The target was 30S ribosomal protein S14 from Bifidobacterium callimiconis.

Target sequence: MTWEKSNEEYQNTVSTFPFTLRNGDSFPNNMSDDGGKSTLYAEGWGQDQAYFYWECSTERYILDNHQTDSAGTQEALNDLRKMTETNWYKTYIEDPDNNFVNDVITPAGLGDVSMLQEFYQSDCIWYRKINNIN

Starting binder: GVVVKKDMTREEARAFADEVLSDFRERQQSKRERRYTNGKLSLEAVIVLIEHLREKGEKDLADEVYRKLKNALDEYPSKGYSGVRKALEALQ

In silico complex, binder last:
């Protein structure tokens, strides 16, 4: 699909998004247009942009606050667990053994955020750019 | 990548598909037990490439890429790629 069709998919996903952003964040009105008019996007790209933006907001909150806000951290981790149960996650994410829950969420709940930090670094480049974070 | 350039040459299109499918096979054989964020979307991009090649009249190359993707998915039938399999089935 074109960028315009993919961006419509993004906006529809945002308009019905089942989870709350953190840190005072808001969804961008449009997905990134780095590809320009010469690029075709797969079905699901727009959904991924919305879900990853939300995931990154949530991971940032946990990384910043897990030592000082235990209740807020556990609520954020529960939302990440619910994310792995969405139709989006089942359709587009390669995680057949539920390794995000087992190796990222569960350890973070016990105070080990090292794997969460790794995913935040690899998956949240656009989120950080939008929010002026290094 | 997970996006398709409209102006790919035949050689670039073949290389794109071969790279995505090589990476897919590596991930399936890896001992790392972790989430791969772009795994299924990269395969969906091969679907987009097949459609694009057909629209350009590149029937022989589109059929080649179709068979490569189908063969790769058939090697790992129990791995839960139902969305990609449905999209590939719709291309028949």

All structures and binding effects here are model predictions, and experiments might show otherwise.

## Design 1: R35S/L41I/V48A

In the starting binder, our first reference, loop residue R35 rested on the target's F119. On helix 2, L41 lay against the target's G44, W45, D48 and Y92, and V48 against its L40 and A42.

Together, the swaps sharply diminished predicted binding. No reliable complex emerged. Trimming or reshaping these side chains may have cost too much packing, though none could be blamed alone.

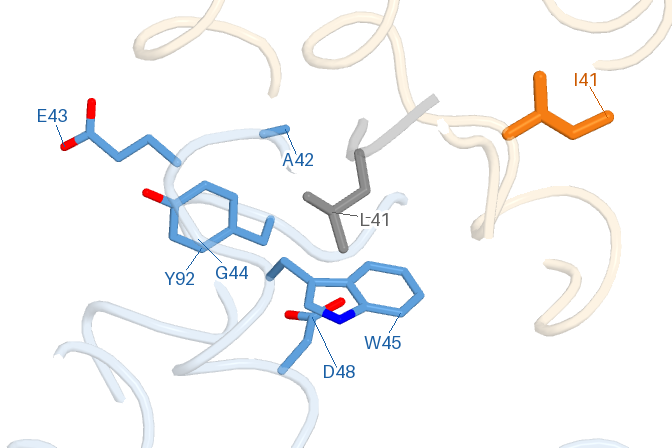
L41I laid onto the earlier pose near target W45, D48 and Y92, with the old side chain gray, the new one orange and target residues blue. Dashes in these pictures mark polar contacts in a single prediction; the text counts only contacts that most of the models share.

## Design 2: K6V/R35K

Binder K6, in the N-terminal loop, hydrogen-bonded to the backbones of target K37 and S38 and leaned on S38 and L40. Binder R35 touched target F119.

In simulations, this variant bound far less favorably than the reference. Its placement was too uncertain to read. Valine lacks lysine's reach and charge, and lysine lacks arginine's flat guanidinium group; either could have mattered.

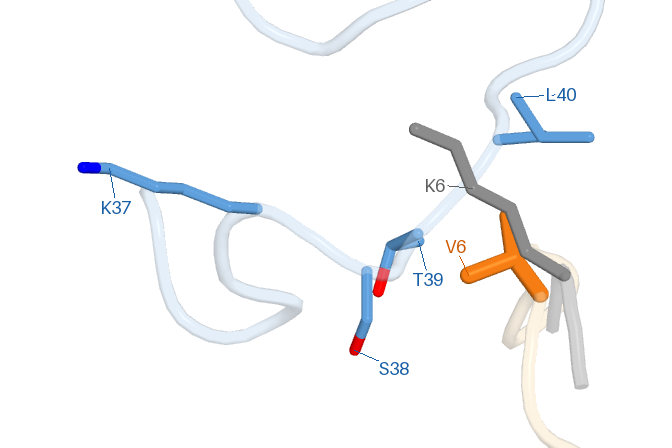
K6V beside target K37, S38, T39 and L40.

## Design 3: K5Q

Next door, binder K5 hydrogen-bonded to target T39.

The swap left predicted binding about where it was, and was not kept. Glutamine bonded to both S38 and T39 of the target, suggesting that a neutral polar side chain served as well as a positive one.

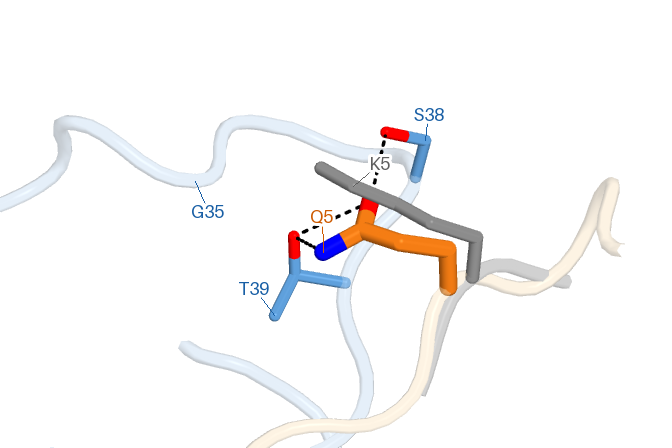
K5Q with target G35, S38 and T39.

## Design 4: E33V/R34A/V48I

Binder loop residue E33 grazed target D103, and R34 grazed target E94 and N99. Binder V48 sat on target L40 and A42.

Following these swaps, the binder was predicted to bind much more weakly. With no dependable pose, there were no contacts to explain why.

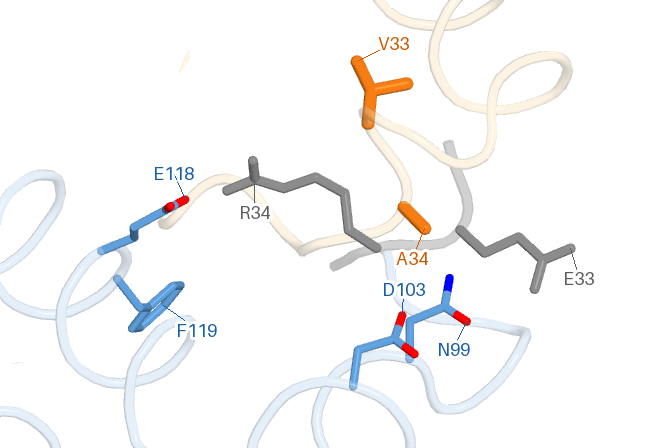
R34A and E33V near target N99, D103, E118 and F119.

## Design 5: E33S

This time binder E33, which only brushed target D103, was changed alone.

The computed result was that E33S probably bound more strongly, and it became the reference. Serine hydrogen-bonded to target D97 and N99, while its backbone also engaged N99. Elsewhere, binder Q28 lost its bond to target E94, and binder L41 left target D48. Removing a negative charge beside the target's aspartates plausibly helped.

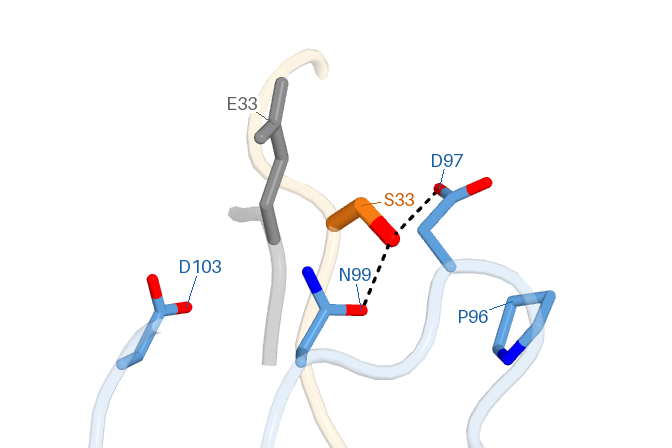
E33S among target P96, D97, N99 and D103.

## Design 6: V3Q/L41M

Binder V3 lay across target T39, Y41 and W45, while binder L41 now touched just W45.

After these swaps, the modelled binder held on more tightly than the reference, and both were carried forward. Q3 touched only target T39, now joined there by binder K5, but M41 spread over target G44, W45 and Y92. Flexible methionine may have fitted that aromatic surface better, though its share was not isolated.

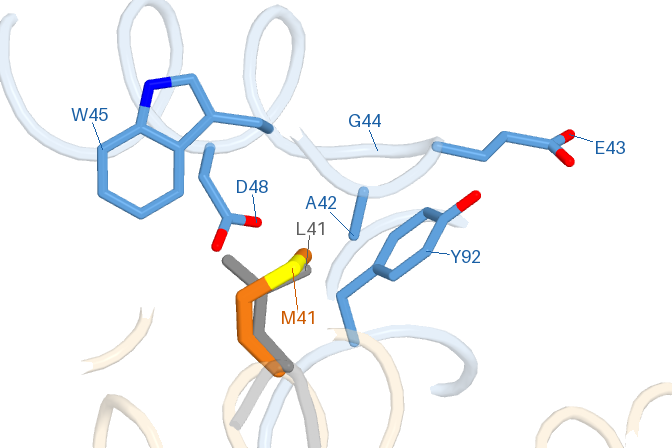
L41M near target G44, W45, D48 and Y92.

## Design 7: V2L/K6R/Y81R

Binder V2 rested on target W45, and K6 held target K37, S38 and L40. In a distant binder loop, Y81 packed and hydrogen-bonded against target E94.

Predicted binding was greatly diminished. R6 kept lysine's contacts, but L2 lost its hold and R81 merely grazed target K90. The binder shifted, and its S33 lost the side-chain bonds to target D97 and N99. Positions 2 and 81 were the likelier culprits.

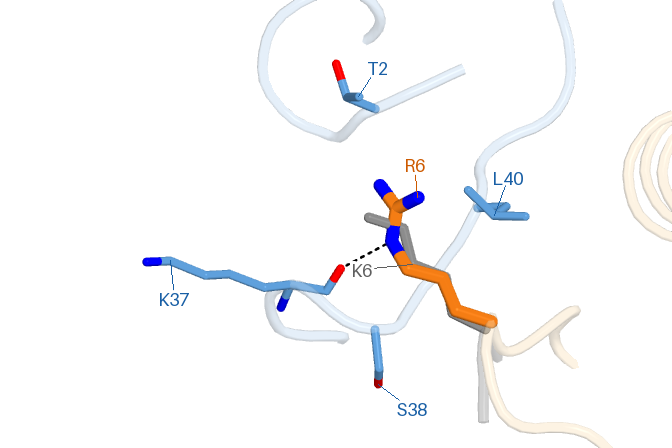
K6R with target T2, K37, S38 and L40.

## Design 8: E44R

Binder E44, on helix 2, scarcely reached target A42.

In simulations, the variant bound much less favorably than the reference. Arginine settled on target Y92, but the binder moved, parting its V2 from target W45 and breaking S33's bonds to target D97 and N99. In this setting, the new contact apparently came at the expense of established ones.

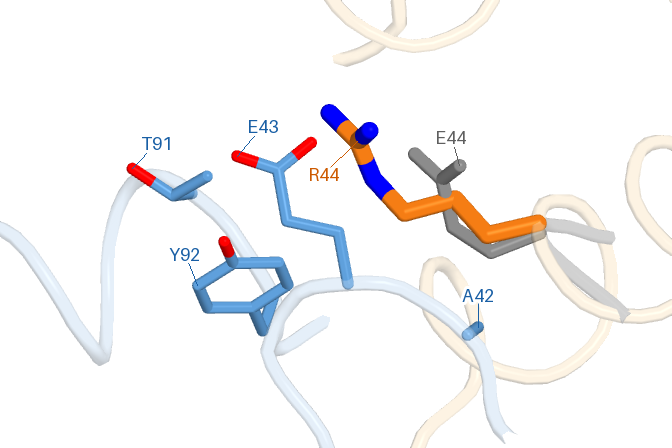
E44R near target A42, E43, T91 and Y92.

## Design 9: T37P/E44R/K86E

Binder loop residue T37 touched target F52 and D123, hydrogen-bonding to the latter. Binder E44 grazed target A42, and K86, on helix 4, had no lasting contact.

Placed in the reference, these swaps shifted predicted binding favorably, and all were kept. P37 nestled against target F52 and F119, and R44 lay on target Y92, which binder M41 released. E86 stayed clear of the target. Since E44R alone had hurt, its companions evidently made the difference, perhaps because proline stiffened the loop and suited the aromatic rings.

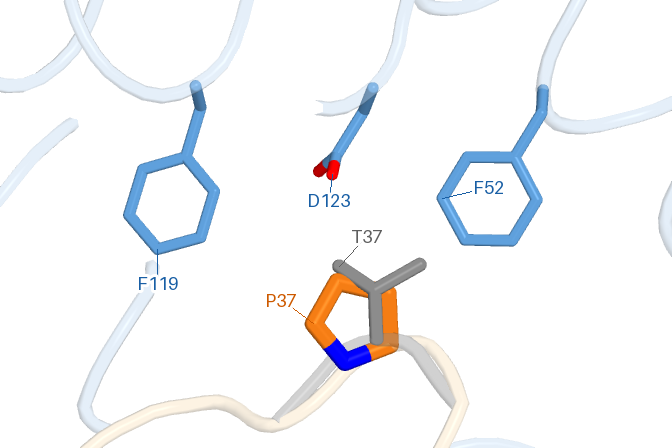
T37P beside target F52, F119 and D123.

## Design 10: R27H/R35K/Y36R

Binder R27, on helix 1, formed a salt bridge with target E94, while Y36 packed on E94 and paired with its backbone. By now binder R35 bridged to target E55 and D123 and lay among Y89, I93, D95, F100 and F119.

Following these swaps, predicted binding was far weaker. In a shifted pose, H27 hardly reached target E94, K35 had no stable partner, and R36 paired with target E118. Arginine at 35 may have been hard to replace because it offered both charge and a broad packing face.

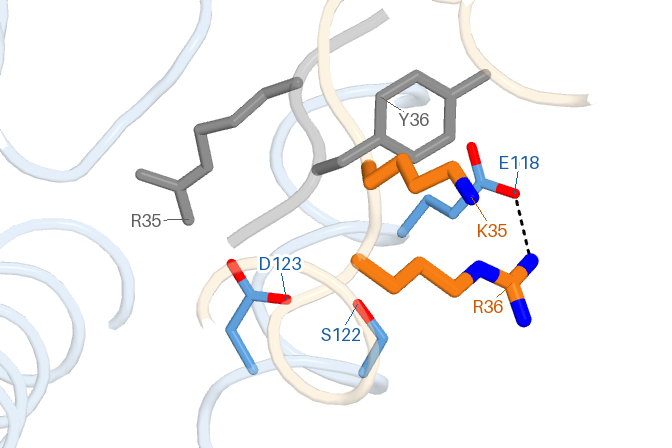
R35K and Y36R near target E118, S122 and D123, with the old binder laid onto the new pose.

## Design 11: V2I/K6R/S33K

Binder V2 touched target W45, K6 held target K37, S38 and L40, and S33 bonded to target D97 and N99.

By prediction, this variant probably bound about as strongly, so the reference stayed. I2 and R6 preserved the old contacts. K33 lay on target P96 and kept a backbone bond to N99, suggesting that serine's side-chain bonds were replaceable.

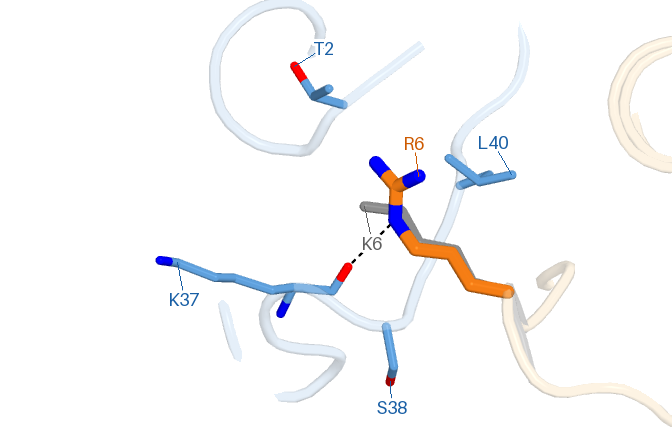
K6R alongside target T2, K37, S38 and L40.

## Design 12: K40P

Binder K40, on helix 2, hydrogen-bonded to the backbones of target K90 and I93 and lay along Y92, I93 and E94.

After this swap, the modelled binder held on far more loosely than the reference. Proline still touched target I93 and E94, but the hydrogen bonds vanished, as did packing by binder V2 and R27. Lysine's amine, reaching to backbone carbonyls, had probably anchored this region.

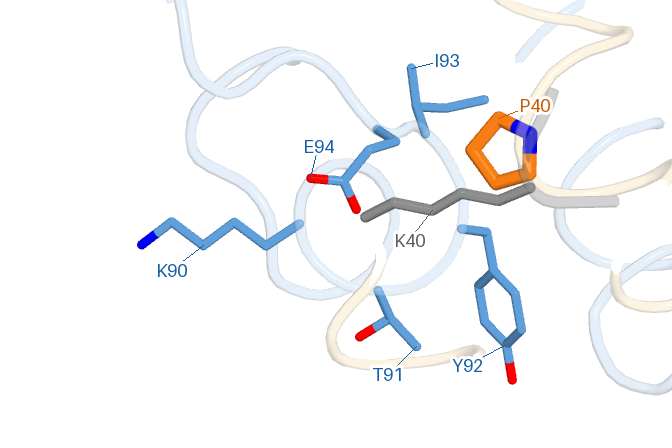
K40P against target K90, T91, Y92, I93 and E94.

## Design 13: S33Y/Y36R/Y81F

Binder S33 bonded to target D97 and N99, while binder Y36 and Y81 each packed and hydrogen-bonded against target E94.

Predicted binding was diminished. Y33 reached target E94 and P96, but R36 kept only its backbone bond, and F81 only its packing. New bonds to E94 from binder Y33 and Q28 apparently did not make up the losses.

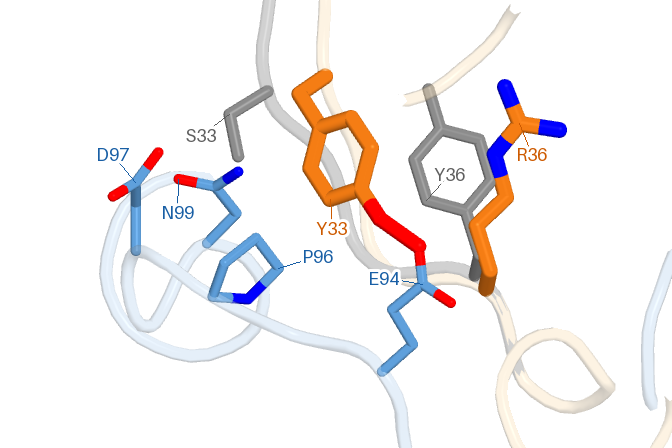
S33Y and Y36R with target E94, P96, D97 and N99.

## Design 14: Y81F

This swap removed only the hydroxyl of binder Y81, which bonded to target E94.

In simulations, the variant bound far less favorably than the reference. The ring touched target E94 and P96, but the binder shifted, losing contacts at V2, R27 and S33. The hydroxyl seemed to help fix the pose; the previous design's extra bonds to E94 may have cushioned its loss.

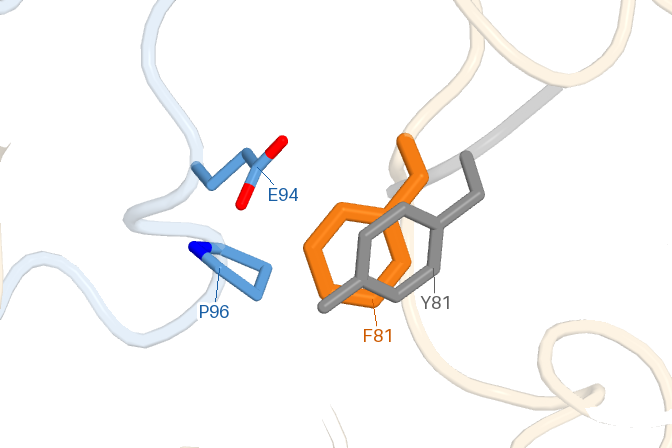
Y81F beside target E94 and P96.

## Design 15: Q3E/K5D/R27A

Binder Q3 now covered target T39, Y41 and W45, K5 bonded to target T39, and R27 formed its salt bridge with target E94.

These swaps shifted predicted binding very unfavorably. E3 kept its contacts and D5 bonded to target S38, but A27 lost touch, and binder K6 released target K37. The missing salt bridge and added negative charge against an acidic target were both plausible causes.

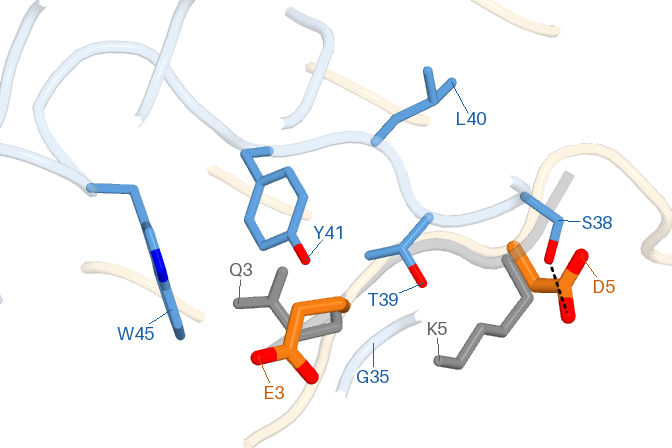
Q3E and K5D near target S38, T39, Y41 and W45.

## Design 16: K40R/Y81Q

Binder K40 gripped the target's backbone at K90 and I93, and binder Y81 packed and bonded against target E94.

Following these swaps, the binder was predicted to bind much more weakly. The pose changed, leaving R40 without a steady partner, while Q81 retained the hydrogen bond but not the packing. Charge at 40 and a hydrogen bond at 81 were apparently not enough without the original shapes.

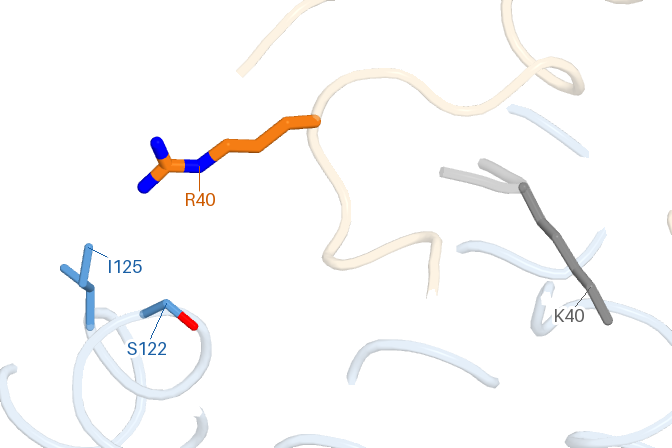
K40R near target S122 and I125, with the old binder laid onto the new pose.

## What the predictions favored

The best overall was design 9, carrying V3Q/E33S/T37P/L41M/E44R/K86E. It was predicted to bind far better than the start, with a confidently modelled interface.

Its sequence: GVQVKKDMTREEARAFADEVLSDFRERQQSKRSRRYPNGKMSLRAVIVLIEHLREKGEKDLADEVYRKLKNALDEYPSKGYSGVREALEALQ

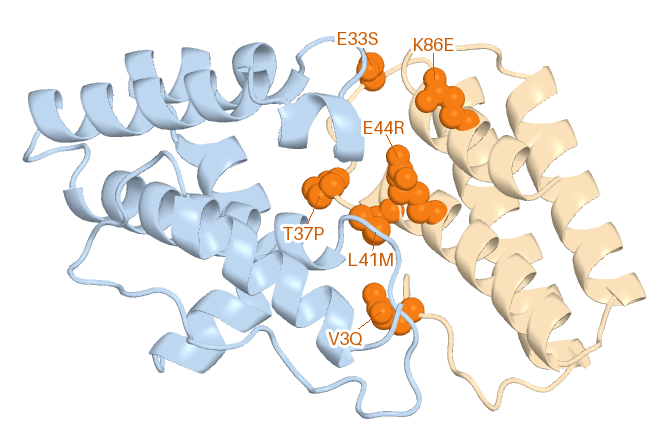
The final complex, with the target pale blue, the binder pale orange and side chains that differ from the start as orange spheres.

The predictions favored surrounding target E94 with binder R27, Y36, K40 and Y81. Single swaps gave the clearest support to lysine at 40 and tyrosine at 81. They also favored keeping arginine at binder position 35, between the target's acids and aromatic rings, and a non-acidic residue such as serine at 33.

The preferred packing put binder P37 on target F52 and F119, M41 on target W45, and V48 and H52 on target L40. At the binder's N-terminus, V4 and K6 paired with the target's backbone, with room for valine or isoleucine at 2, lysine or glutamine at 5, and lysine or arginine at 6.

The predictions argued against proline at binder position 40, removing Y81's hydroxyl, and introducing R44 without its companion swaps. Less certainly, since these came in combinations, they disfavored replacing R27, R35 or V48, or making the N-terminal loop acidic.